Q: What surface does this antibody Fv cover on its target, holo-[acyl-carrier-protein] synthase from Caldicellulosiruptor bescii?

Target sequence: MIFNIGIDVVEVDRFKDMKRFDEFLKRVFTSCELEYIKQKRYNPETIAGYFAAKEAVAKALSTGVVFCFKDIEIQKGKTGCPMVKLYNRAEALCFELGIKNIVVSISHQKSVAVAVAIAEK

Starting Fv: VH: QVQLVQSGAEVKKPGSSVKVSCKASGYTIEDYGISWVRQAPGQGLEYLGIIYSLIDTTNYNEKFKGRVTITADKSTSTAYMELSSLRSEDTAVYYCARTAFDDYYSPGPIDVWGQGTMVTVSS VL: DVVMTQSPLSLPVTLGQPASISCRSSQSLVPGKSPAGLYWFQQRPGQSPRRLIYKVSNRDSGVPDRFSGSGSGTDFTLKISRVEAEDVGVYYCMQGYQYPLTFGQGTKLEIK

Computed backbone of the complex, before any changes:
């Protein structure tokens, strides 16, 4: 059963000449995500995709609860598709709502990244 | 020294809009959120919303149903709150307030308040 | 929305006597996993609010020792051990657990 859907669109150019880029990365991404971003040579498309995915998940779960972006971690699954791991408030909310799974999909074009998140009961 | 300085008092007619500015000094505006809170005469505090300008993320109190818009200009270290479709019950003092990123990845506390901006909505 | 309920709403106190203000939340403010997002503010007449206590019990810089906060779960208390004339004003609790951030109704402390 679908509990909710979140969608987000992020412009890739935000990350090409961003001032305070290192601070942004440290505040938004987990250590695991930063390692992957580093492996991709800080590719703006990768960063935009992960950021869009975190926002999409937050929207799919949001009923007014504030999430730290690090409470939503995007991971690479066994088949290479993105997976979602939740911590802290986001994890607690899933338990309270009976959400069993969150599925995320990320797509890129030259100038934008799009992410969709579906929360399932 | 951390300081938030707001624009001056405004008198508005019903149905119009108001835009209040909040200039931050003594810190880098991107390191914190800026919340907006109002207080009607003789009443308590009511939260309008927040912007985190580092990540261009906003959160609005649903009570205002799209009438509030919060923005920031990082180059001038200034946040803005615009309230549209004004009604007489929107008469209040509007505060901006610095809001930390919490160390435990939760909403941080409001720690520094602006001086407030009186907005009066009357015919 | 998380509803914050303060008691009393009016608090006349004799100088030098203790004062106690209760704040209750409609939901638990994150017990057992992280510090509760409960804050206390003082608003003196004609002034902006000022933070007194953050995360339940931590006094802000420059706040006198006579102010203390306590509580857990849904029940929180601000205490003033000996009220002074400068303590006149309205006291608000606030939750920072979820948006919108919400305040108690305020407690007006007066000297009588």
């Amino acid at each position: 059963m679908i509990f909710n859907i979140g969608i987000d669109v992020v412009e890739v150019d935000r990350f090409k000449d961003m001032k305070r880029f290192d601070e942004f990365l440290k505040r938004v991404f987990t250590s695991c995500e930063l390692e992957y971003i580093k492996q991709k040579r800080y590719n703006p498309e990768t960063i935009a995709g992960y950021f869009a995915a975190k926002e999409a998940v937050a929207k799919a779960l949001s009923t007014g609860v504030v999430f730290c972006f690090k409470d939503i971690e995007i991971q690479k699954g066994k088949t290479g598709c993105p997976m979602v791991k939740l911590y802290n408030r986001a994890e607690a909310l899933c338990f309270e709502l009976g959400i069993k799974n969150i599925v995320v999909s990320i797509s890129h074009q030259k100038s934008v990244a799009v992410a969709v998140a579906i929360a399932e009961k | 020294q951390v300081q938030l300085v707001q624009s001056g008092a405004e008198v508005k007619k019903p149905g119009s809009s108001v835009k209040v500015s909040c200039k931050a000094s003594g810190y880098t505006i991107e390191d914190y959120g800026i919340s907006w809170v109002r207080q009607a005469p003789g009443q308590g505090l009511e939260y309008l919303g927040i912007i985190y300008s580092l990540i261009d993320t906003t959160n609005y109190n649903e009570k205002f149903k799209g009438r509030v818009t919060i923005t920031a200009d990082k180059s001038t270290s200034t946040a803005y709150m615009e309230l549209s479709s004004l009604r007489s019950e929107d008469t209040a003092v509007y505060y901006c307030a610095r809001t930390a990123f919490d160390d435990y990845y939760s909403p941080g506390p409001i720690d520094v308040w602006g001086q407030g901006t009186m907005v009066t909505v009357s015919s | 929305d998380v509803v914050m309920t303060q008691s009393p709403l009016s608090l006349p106190v004799t100088l030098g006597q203790p004062a106690s203000i209760s704040c209750r939340s409609s939901q638990s403010l994150v017990p057992g996993k992280s510090p509760a997002g409960l804050y206390w503010f003082q608003q003196r007449p004609g002034q902006s609010p000022r933070r007194l206590i953050y995360k339940v019990s931590n006094r802000d810089s420059g706040v006198p020792d006579r102010f203390s906060g306590s509580g857990s779960g849904t029940d929180f208390t601000l205490k003033i051990s000996r009220v002074e004339a400068e303590d006149v004003g309205v006291y608000y609790c606030m939750q920072g657990y979820q948006y919108p951030l919400t305040f108690g109704q305020g407690t007006k402390l007066e000297i009588k």

A: It lies across arginine-bearing helices, a patch of phenylalanines and a loop rich in glycine and valine. All structures and effects described here are computed predictions, not measurements, and real binding may differ.

HC and LC mark the antibody's heavy and light chain residues, and unmarked residues belong to the target. Numbering runs sequentially along each chain. Each design is compared with the parent sequence, meaning the best one so far.

Q: HC E30, in CDR-H1, rests against R20. Is predicted binding preserved, improved or reduced following HC E30Q?

A: Greatly reduced, and the complex has no reliable modelled arrangement. Glutamine keeps the size of glutamate but drops its negative charge, which suggests that charge matters beside the positive R20.

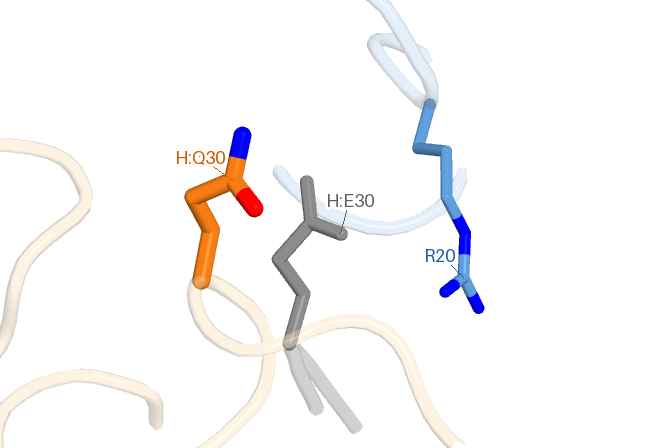
HC E30Q is shown beside R20, with the old side chain gray, the new one orange and the target's residues blue. These views use one predicted model apiece and draw its polar contacts as dashes; the text counts only contacts that most of the models share.

Q: HC F101, in CDR-H3, lies against R27. With HC F101G, would the antibody be expected to hold on more firmly?

A: No, far less firmly, and its placement becomes uncertain. Glycine removes the broad ring that meets the arginine and probably loosens the loop too.

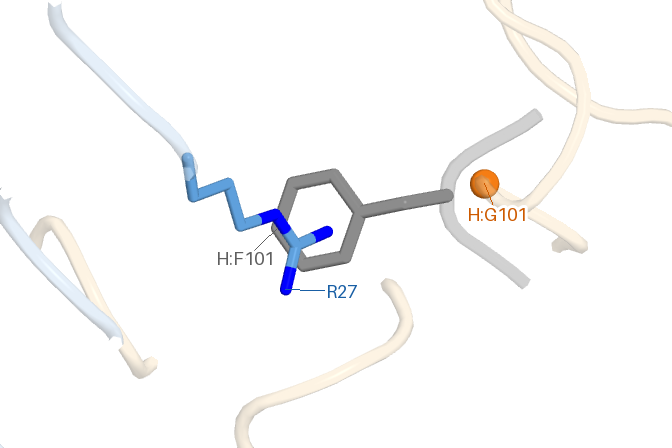
HC F101G is shown with the target's R27.

Q: HC I55, in CDR-H2, contacts F24 and F69 and makes a backbone hydrogen bond to R14. Is HC I55E predicted to improve on the parent sequence?

A: No, it is a large step backward, with no dependable structure to inspect. A likely cause is the cost of putting a charged carboxylate against two nonpolar rings.

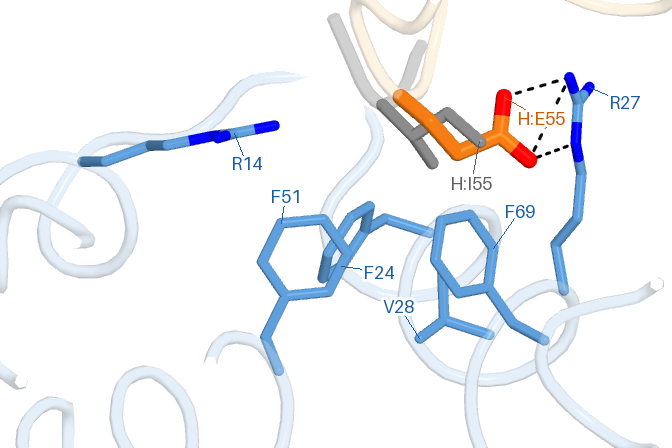
HC I55E is shown among R14, F24, R27, V28, F51 and F69.

Q: HC I55L keeps a hydrophobic residue where isoleucine meets F24 and F69. Is this design predicted to bind more tightly than the parent sequence?

A: No, much less tightly, and no clear binding mode emerges. Hydrophobicity alone seems insufficient. Isoleucine branches closer to the backbone than leucine does, and that shape may suit the patch or support the loop.

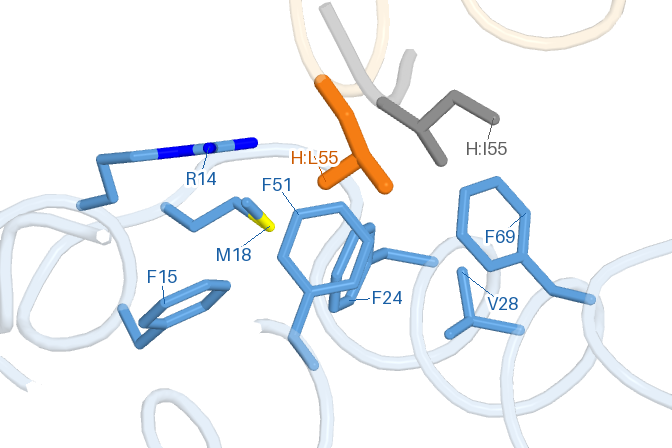
HC I55L is laid onto the parent sequence's pose, near R14, F24, F51 and F69.

Q: Next door, HC L54 nestles against E23, F24 and R27. For predicted binding, is HC L54Y an upgrade or a downgrade?

A: A severe downgrade. The antibody cannot be placed with confidence, but tyrosine may simply be too bulky against this helix. The starting Fv remains the parent sequence.

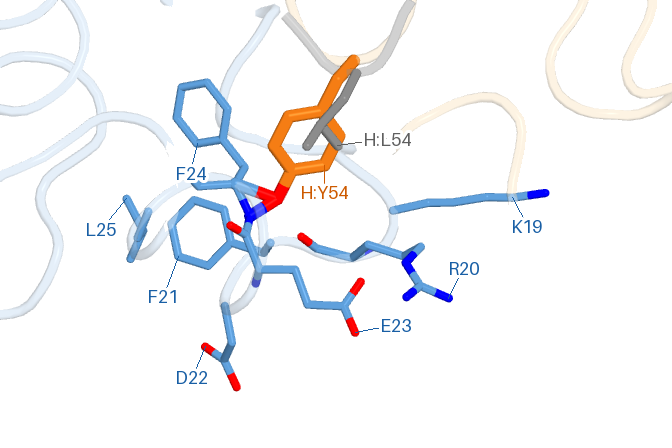
HC L54Y is shown with the target stretch from K19 to L25.

Q: HC D102, in CDR-H3, has no consistent target contact, and LC G96, in CDR-L3, only grazes R89. Does combining HC D102P with LC G96L impair modelled binding?

A: No, it improves predicted binding, and this design becomes the parent sequence. Both new side chains rest on V66, and the LC L96 backbone hydrogen bonds to R89. LC Y97 also gains contact with V65, and LC Q98 with G64. Nonpolar side chains plausibly suit this valine-rich loop, and proline may steady CDR-H3, but neither substitution can be credited alone.

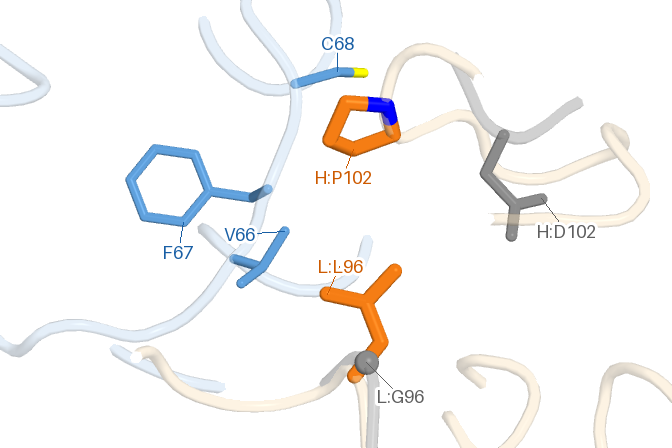
HC D102P and LC G96L are shown with V66, F67 and C68.

Q: Back at HC E30, which leans on R20, does HC E30A preserve, improve or reduce expected binding?

A: It reduces it in the prediction. Alanine only brushes R20 and R27. Like glutamine, it lacks the negative charge, so both results point to a preference for an acid near these arginines.

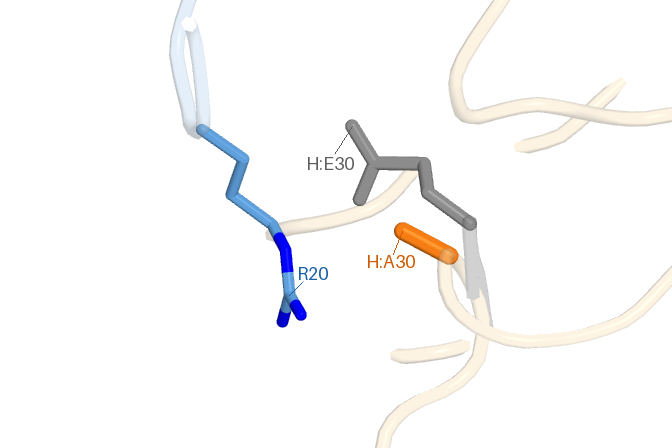
HC E30A is shown next to R20.

Q: LC G37, in CDR-L1, hardly reaches R89. Would LC G37D give a firmer predicted hold on the target?

A: Yes, a firmer one, and the substitution is carried forward. The aspartate forms a salt bridge with R89, while HC Y104 gains contact with C68 and D71, including a hydrogen bond to the latter. Giving the arginine an oppositely charged partner is the likeliest benefit.

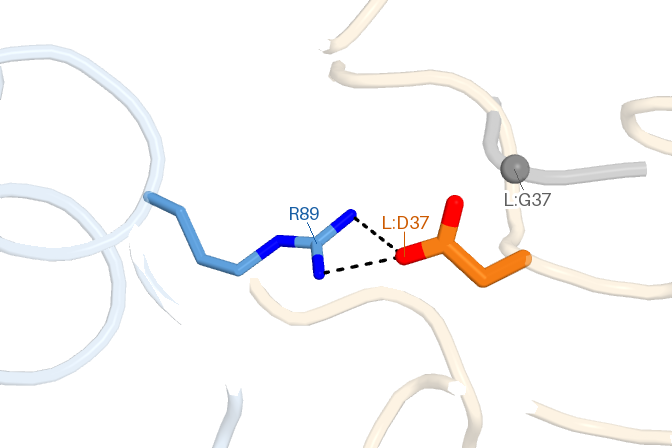
LC G37D is shown with the target's R89.

Q: LC Y99, in CDR-L3, sits against V66 and shares a backbone-to-backbone hydrogen bond with G64. Is LC Y99A predicted to be an improvement?

A: No, a major step backward, leaving the bound arrangement in doubt. Alanine could in principle make the same backbone bond, so the ring probably matters, covering V66 and perhaps holding the backbone in position.

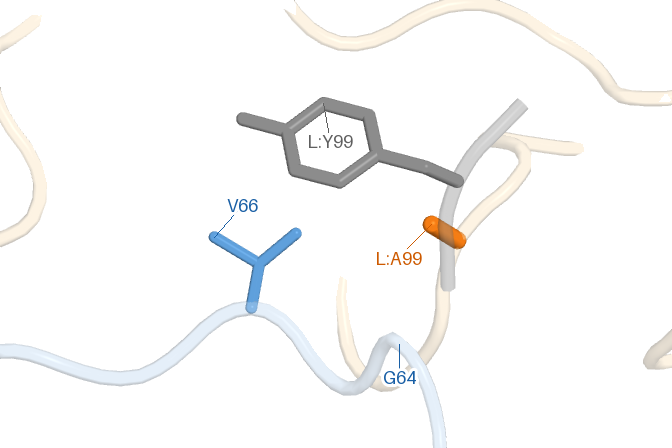
LC Y99A is shown with G64 and V66.

Q: LC D37 now has its salt bridge to R89. Is the LC D37E design computed to bind more tightly than the parent sequence?

A: No, about as tightly. Glutamate keeps the salt bridge and also lies against R89, suggesting that charge counts for more than length here. The parent sequence keeps aspartate.

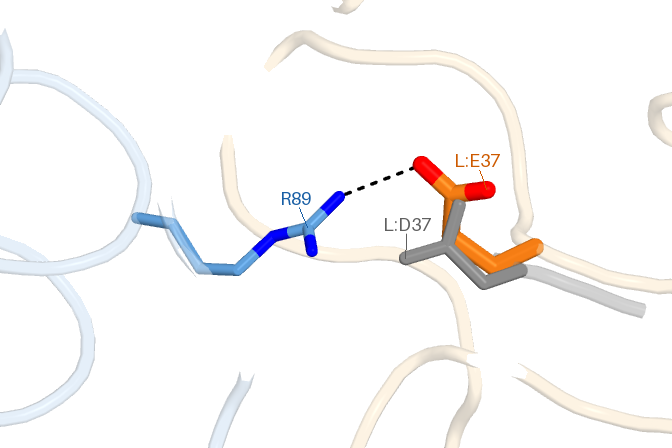
LC D37E is shown beside R89.

Q: LC P31, in CDR-L1, makes only glancing contact with R89, A92 and E96. Is LC P31L a predicted upgrade or downgrade?

A: An upgrade, and it joins the parent sequence. Leucine settles against those residues and L93 as well. Its longer reach probably lets it cover the nonpolar part of this helix face, including the carbon stems of the charged side chains. A hydrogen bond from LC Q98 to the T63 backbone is lost, apparently at a tolerable cost.

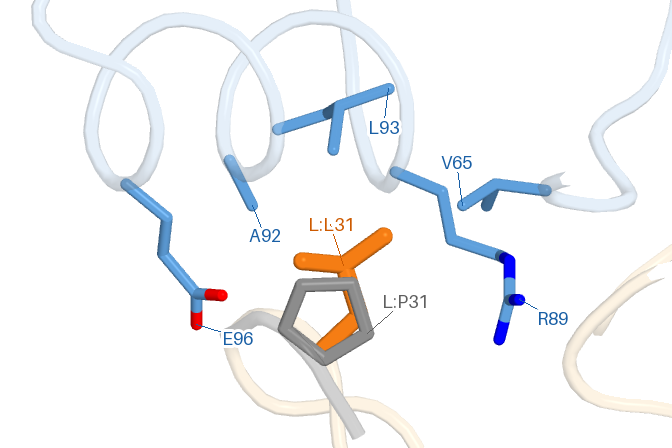
LC P31L is shown among V65, R89, A92, L93 and E96.

Q: LC L31 covers that helix face, and HC P102 now touches V66 and C68. Does HC P102T together with LC L31W impair predicted binding?

A: Yes, severely. Threonine keeps V66 but loses C68, while tryptophan touches N88, R89 and A92 and gives up L93 and E96. Elsewhere, HC D31 gains a salt bridge and a backbone hydrogen bond to R27, and LC Q98 regains its bond to T63, without rescuing the design. An oversized ring or the loss of proline's rigidity could be responsible, and their effects cannot be separated.

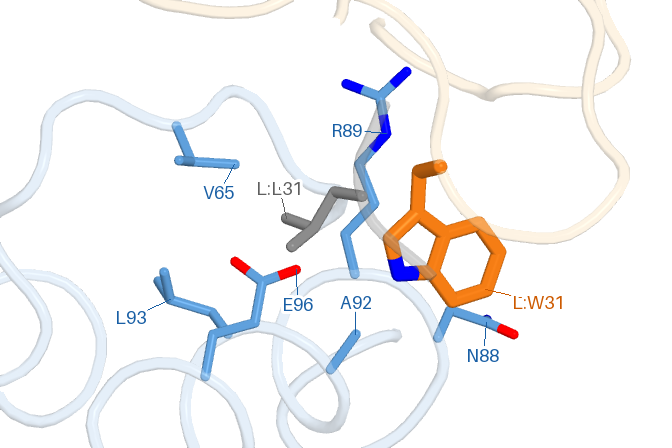
LC L31W is shown with V65, N88, R89, A92, L93 and E96.

Q: HC T28, in CDR-H1, touches R20. Following HC T28N, is computed binding preserved, improved or reduced?

A: Preserved. Asparagine also rests on R20, so either small polar side chain seems adequate. Threonine stays in the parent sequence.

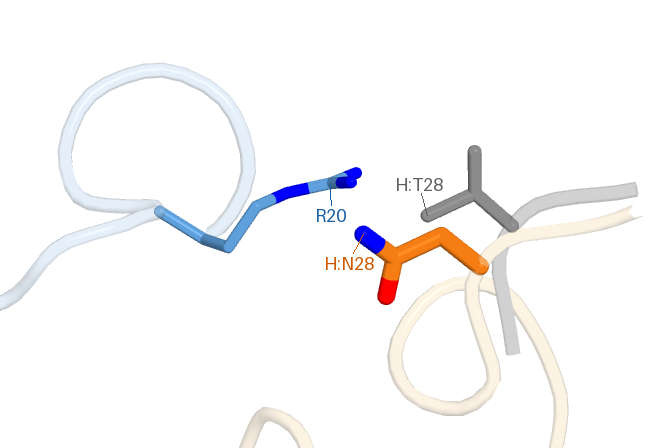
HC T28N is shown next to R20.

Q: HC I55 still meets F24 and F69, with its backbone bonded to R14. Would HC I55D be expected to make the antibody hold on more firmly?

A: No, far less firmly, and there is no trustworthy pose. Charge probably suits this aromatic patch poorly. Since leucine also fares badly, the loss common to all three replacements may be isoleucine's particular shape.

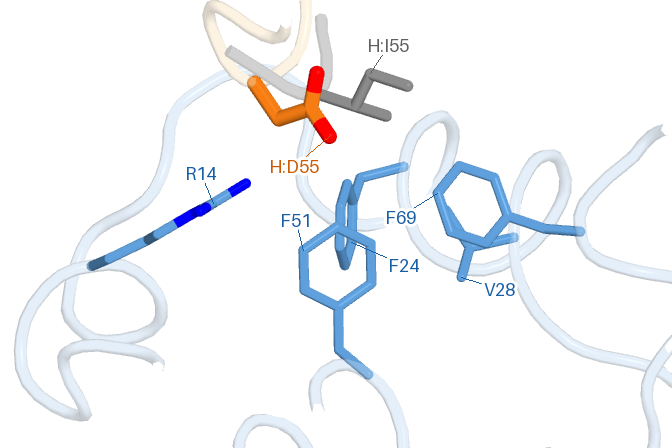
HC I55D is laid onto the parent sequence's pose, with R14, F24, V28, F51 and F69.

Q: LC L96 by now only skims V66. LC Y97 contacts V65, and its backbone hydrogen bonds to R89 and to the V66 backbone. Is LC L96G with LC Y97L predicted to improve on the parent sequence?

A: Yes, it is an improvement, and both substitutions are kept. The restored glycine still skims V66. LC L97 retains the backbone bond with V66 but loses the V65 and R89 contacts. HC E30 gains a salt bridge with R20, and HC P102 trades C68 for F67.

The local contacts do not explain the gain, though the Fv may settle a little differently as a whole. Leucine at LC 96 appears dispensable in this setting, but the credit belongs to the pair.

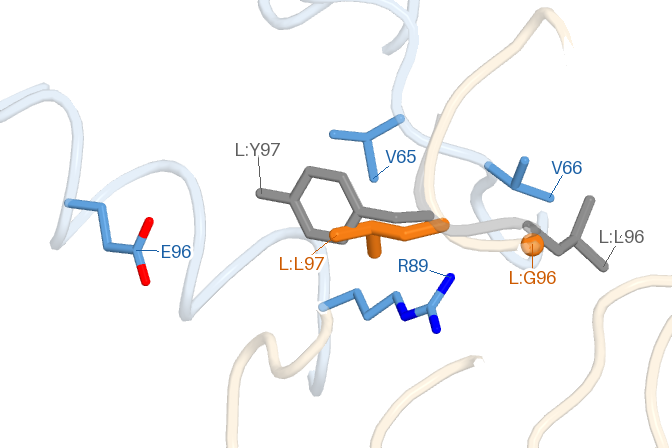
LC Y97L and LC L96G are shown with V65, V66, R89 and E96.

Q: HC T57, in CDR-H2, is just within reach of the target's E55. Is the HC T57N design modelled to bind more tightly?

A: No, about as tightly, so threonine stays. Asparagine makes similarly faint contact with E55, as might be expected at the edge of an interface. The salt bridge from HC E30 to R20 disappears without evident cost, so that glutamate may help without forming a fixed pair.

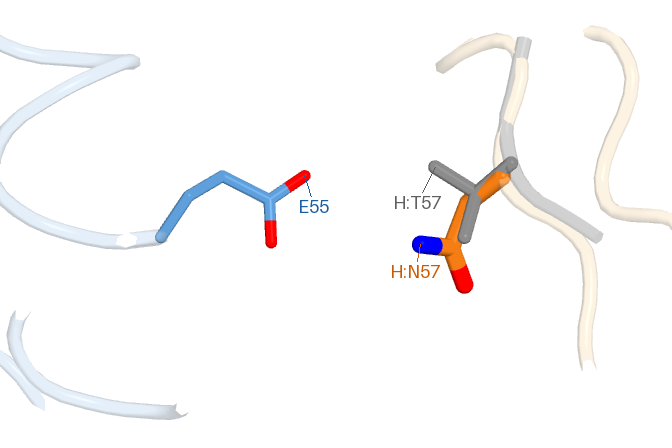
HC T57N is shown with the target's E55.

Q: HC F101 still lies against R27. For expected binding, is HC F101L an upgrade or a downgrade?

A: A downgrade. Leucine scarcely reaches R27, and HC E30 no longer rests on R20. HC D31 gains a salt bridge and a backbone hydrogen bond to R27, and HC I55 picks up F51, but these do not compensate. Taken with the glycine result, this suggests that a flat aromatic face suits R27.

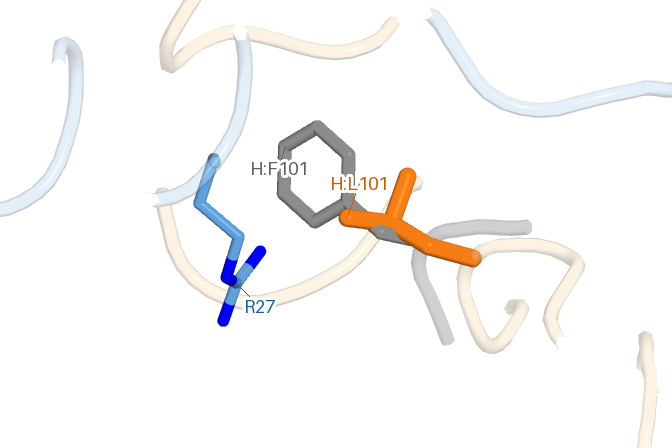
HC F101L is shown beside R27.

Q: Which design comes out best overall?

A: The one carrying HC D102P, LC P31L, LC G37D and LC Y97L, with LC 96 back at glycine. It is predicted to bind far better than the starting Fv, and its interface is modelled with confidence.

Its sequence: VH: QVQLVQSGAEVKKPGSSVKVSCKASGYTIEDYGISWVRQAPGQGLEYLGIIYSLIDTTNYNEKFKGRVTITADKSTSTAYMELSSLRSEDTAVYYCARTAFPDYYSPGPIDVWGQGTMVTVSS VL: DVVMTQSPLSLPVTLGQPASISCRSSQSLVLGKSPADLYWFQQRPGQSPRRLIYKVSNRDSGVPDRFSGSGSGTDFTLKISRVEAEDVGVYYCMQGLQYPLTFGQGTKLEIK

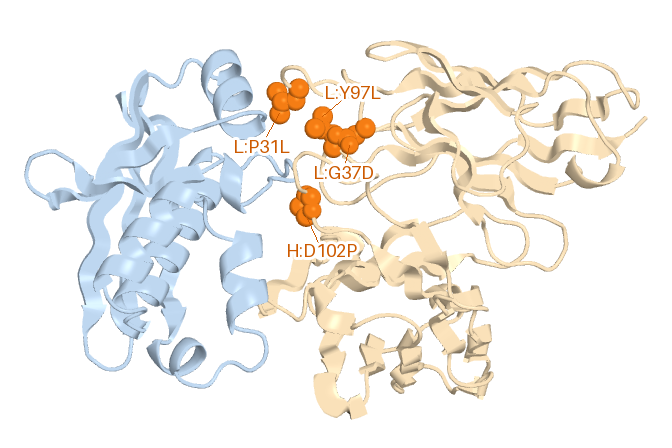
The whole final complex is shown with the target pale blue, the antibody pale orange and the side chains that differ from the start as orange spheres.

Q: What does this target want from a binder?

A: The predictions favor acids near two of its arginines: glutamate at HC 30 by R20, and either aspartate or glutamate at LC 37 by R89. At R27 they favor the aromatic ring of HC F101.

They also favor closely fitted hydrophobic side chains, with HC L54 against E23, F24 and R27, HC I55 against F24 and F69, and LC L31 on the helix around A92 and L93. The loop from G64 to F67 is held by backbone hydrogen bonds from LC L97 and LC Y99, with that tyosine and HC P102 covering V66. Support for HC P102 and LC L97 comes only from paired substitutions. HC 28 and HC 57 look more forgiving, each accepting threonine or asparagine.

The predictions argue against neutralizing HC E30, removing the rings of HC F101 or LC Y99, enlarging HC L54 to tyrosine, or combining HC P102T with LC L31W. They also disfavor replacing HC I55 with an acid, or even with leucine.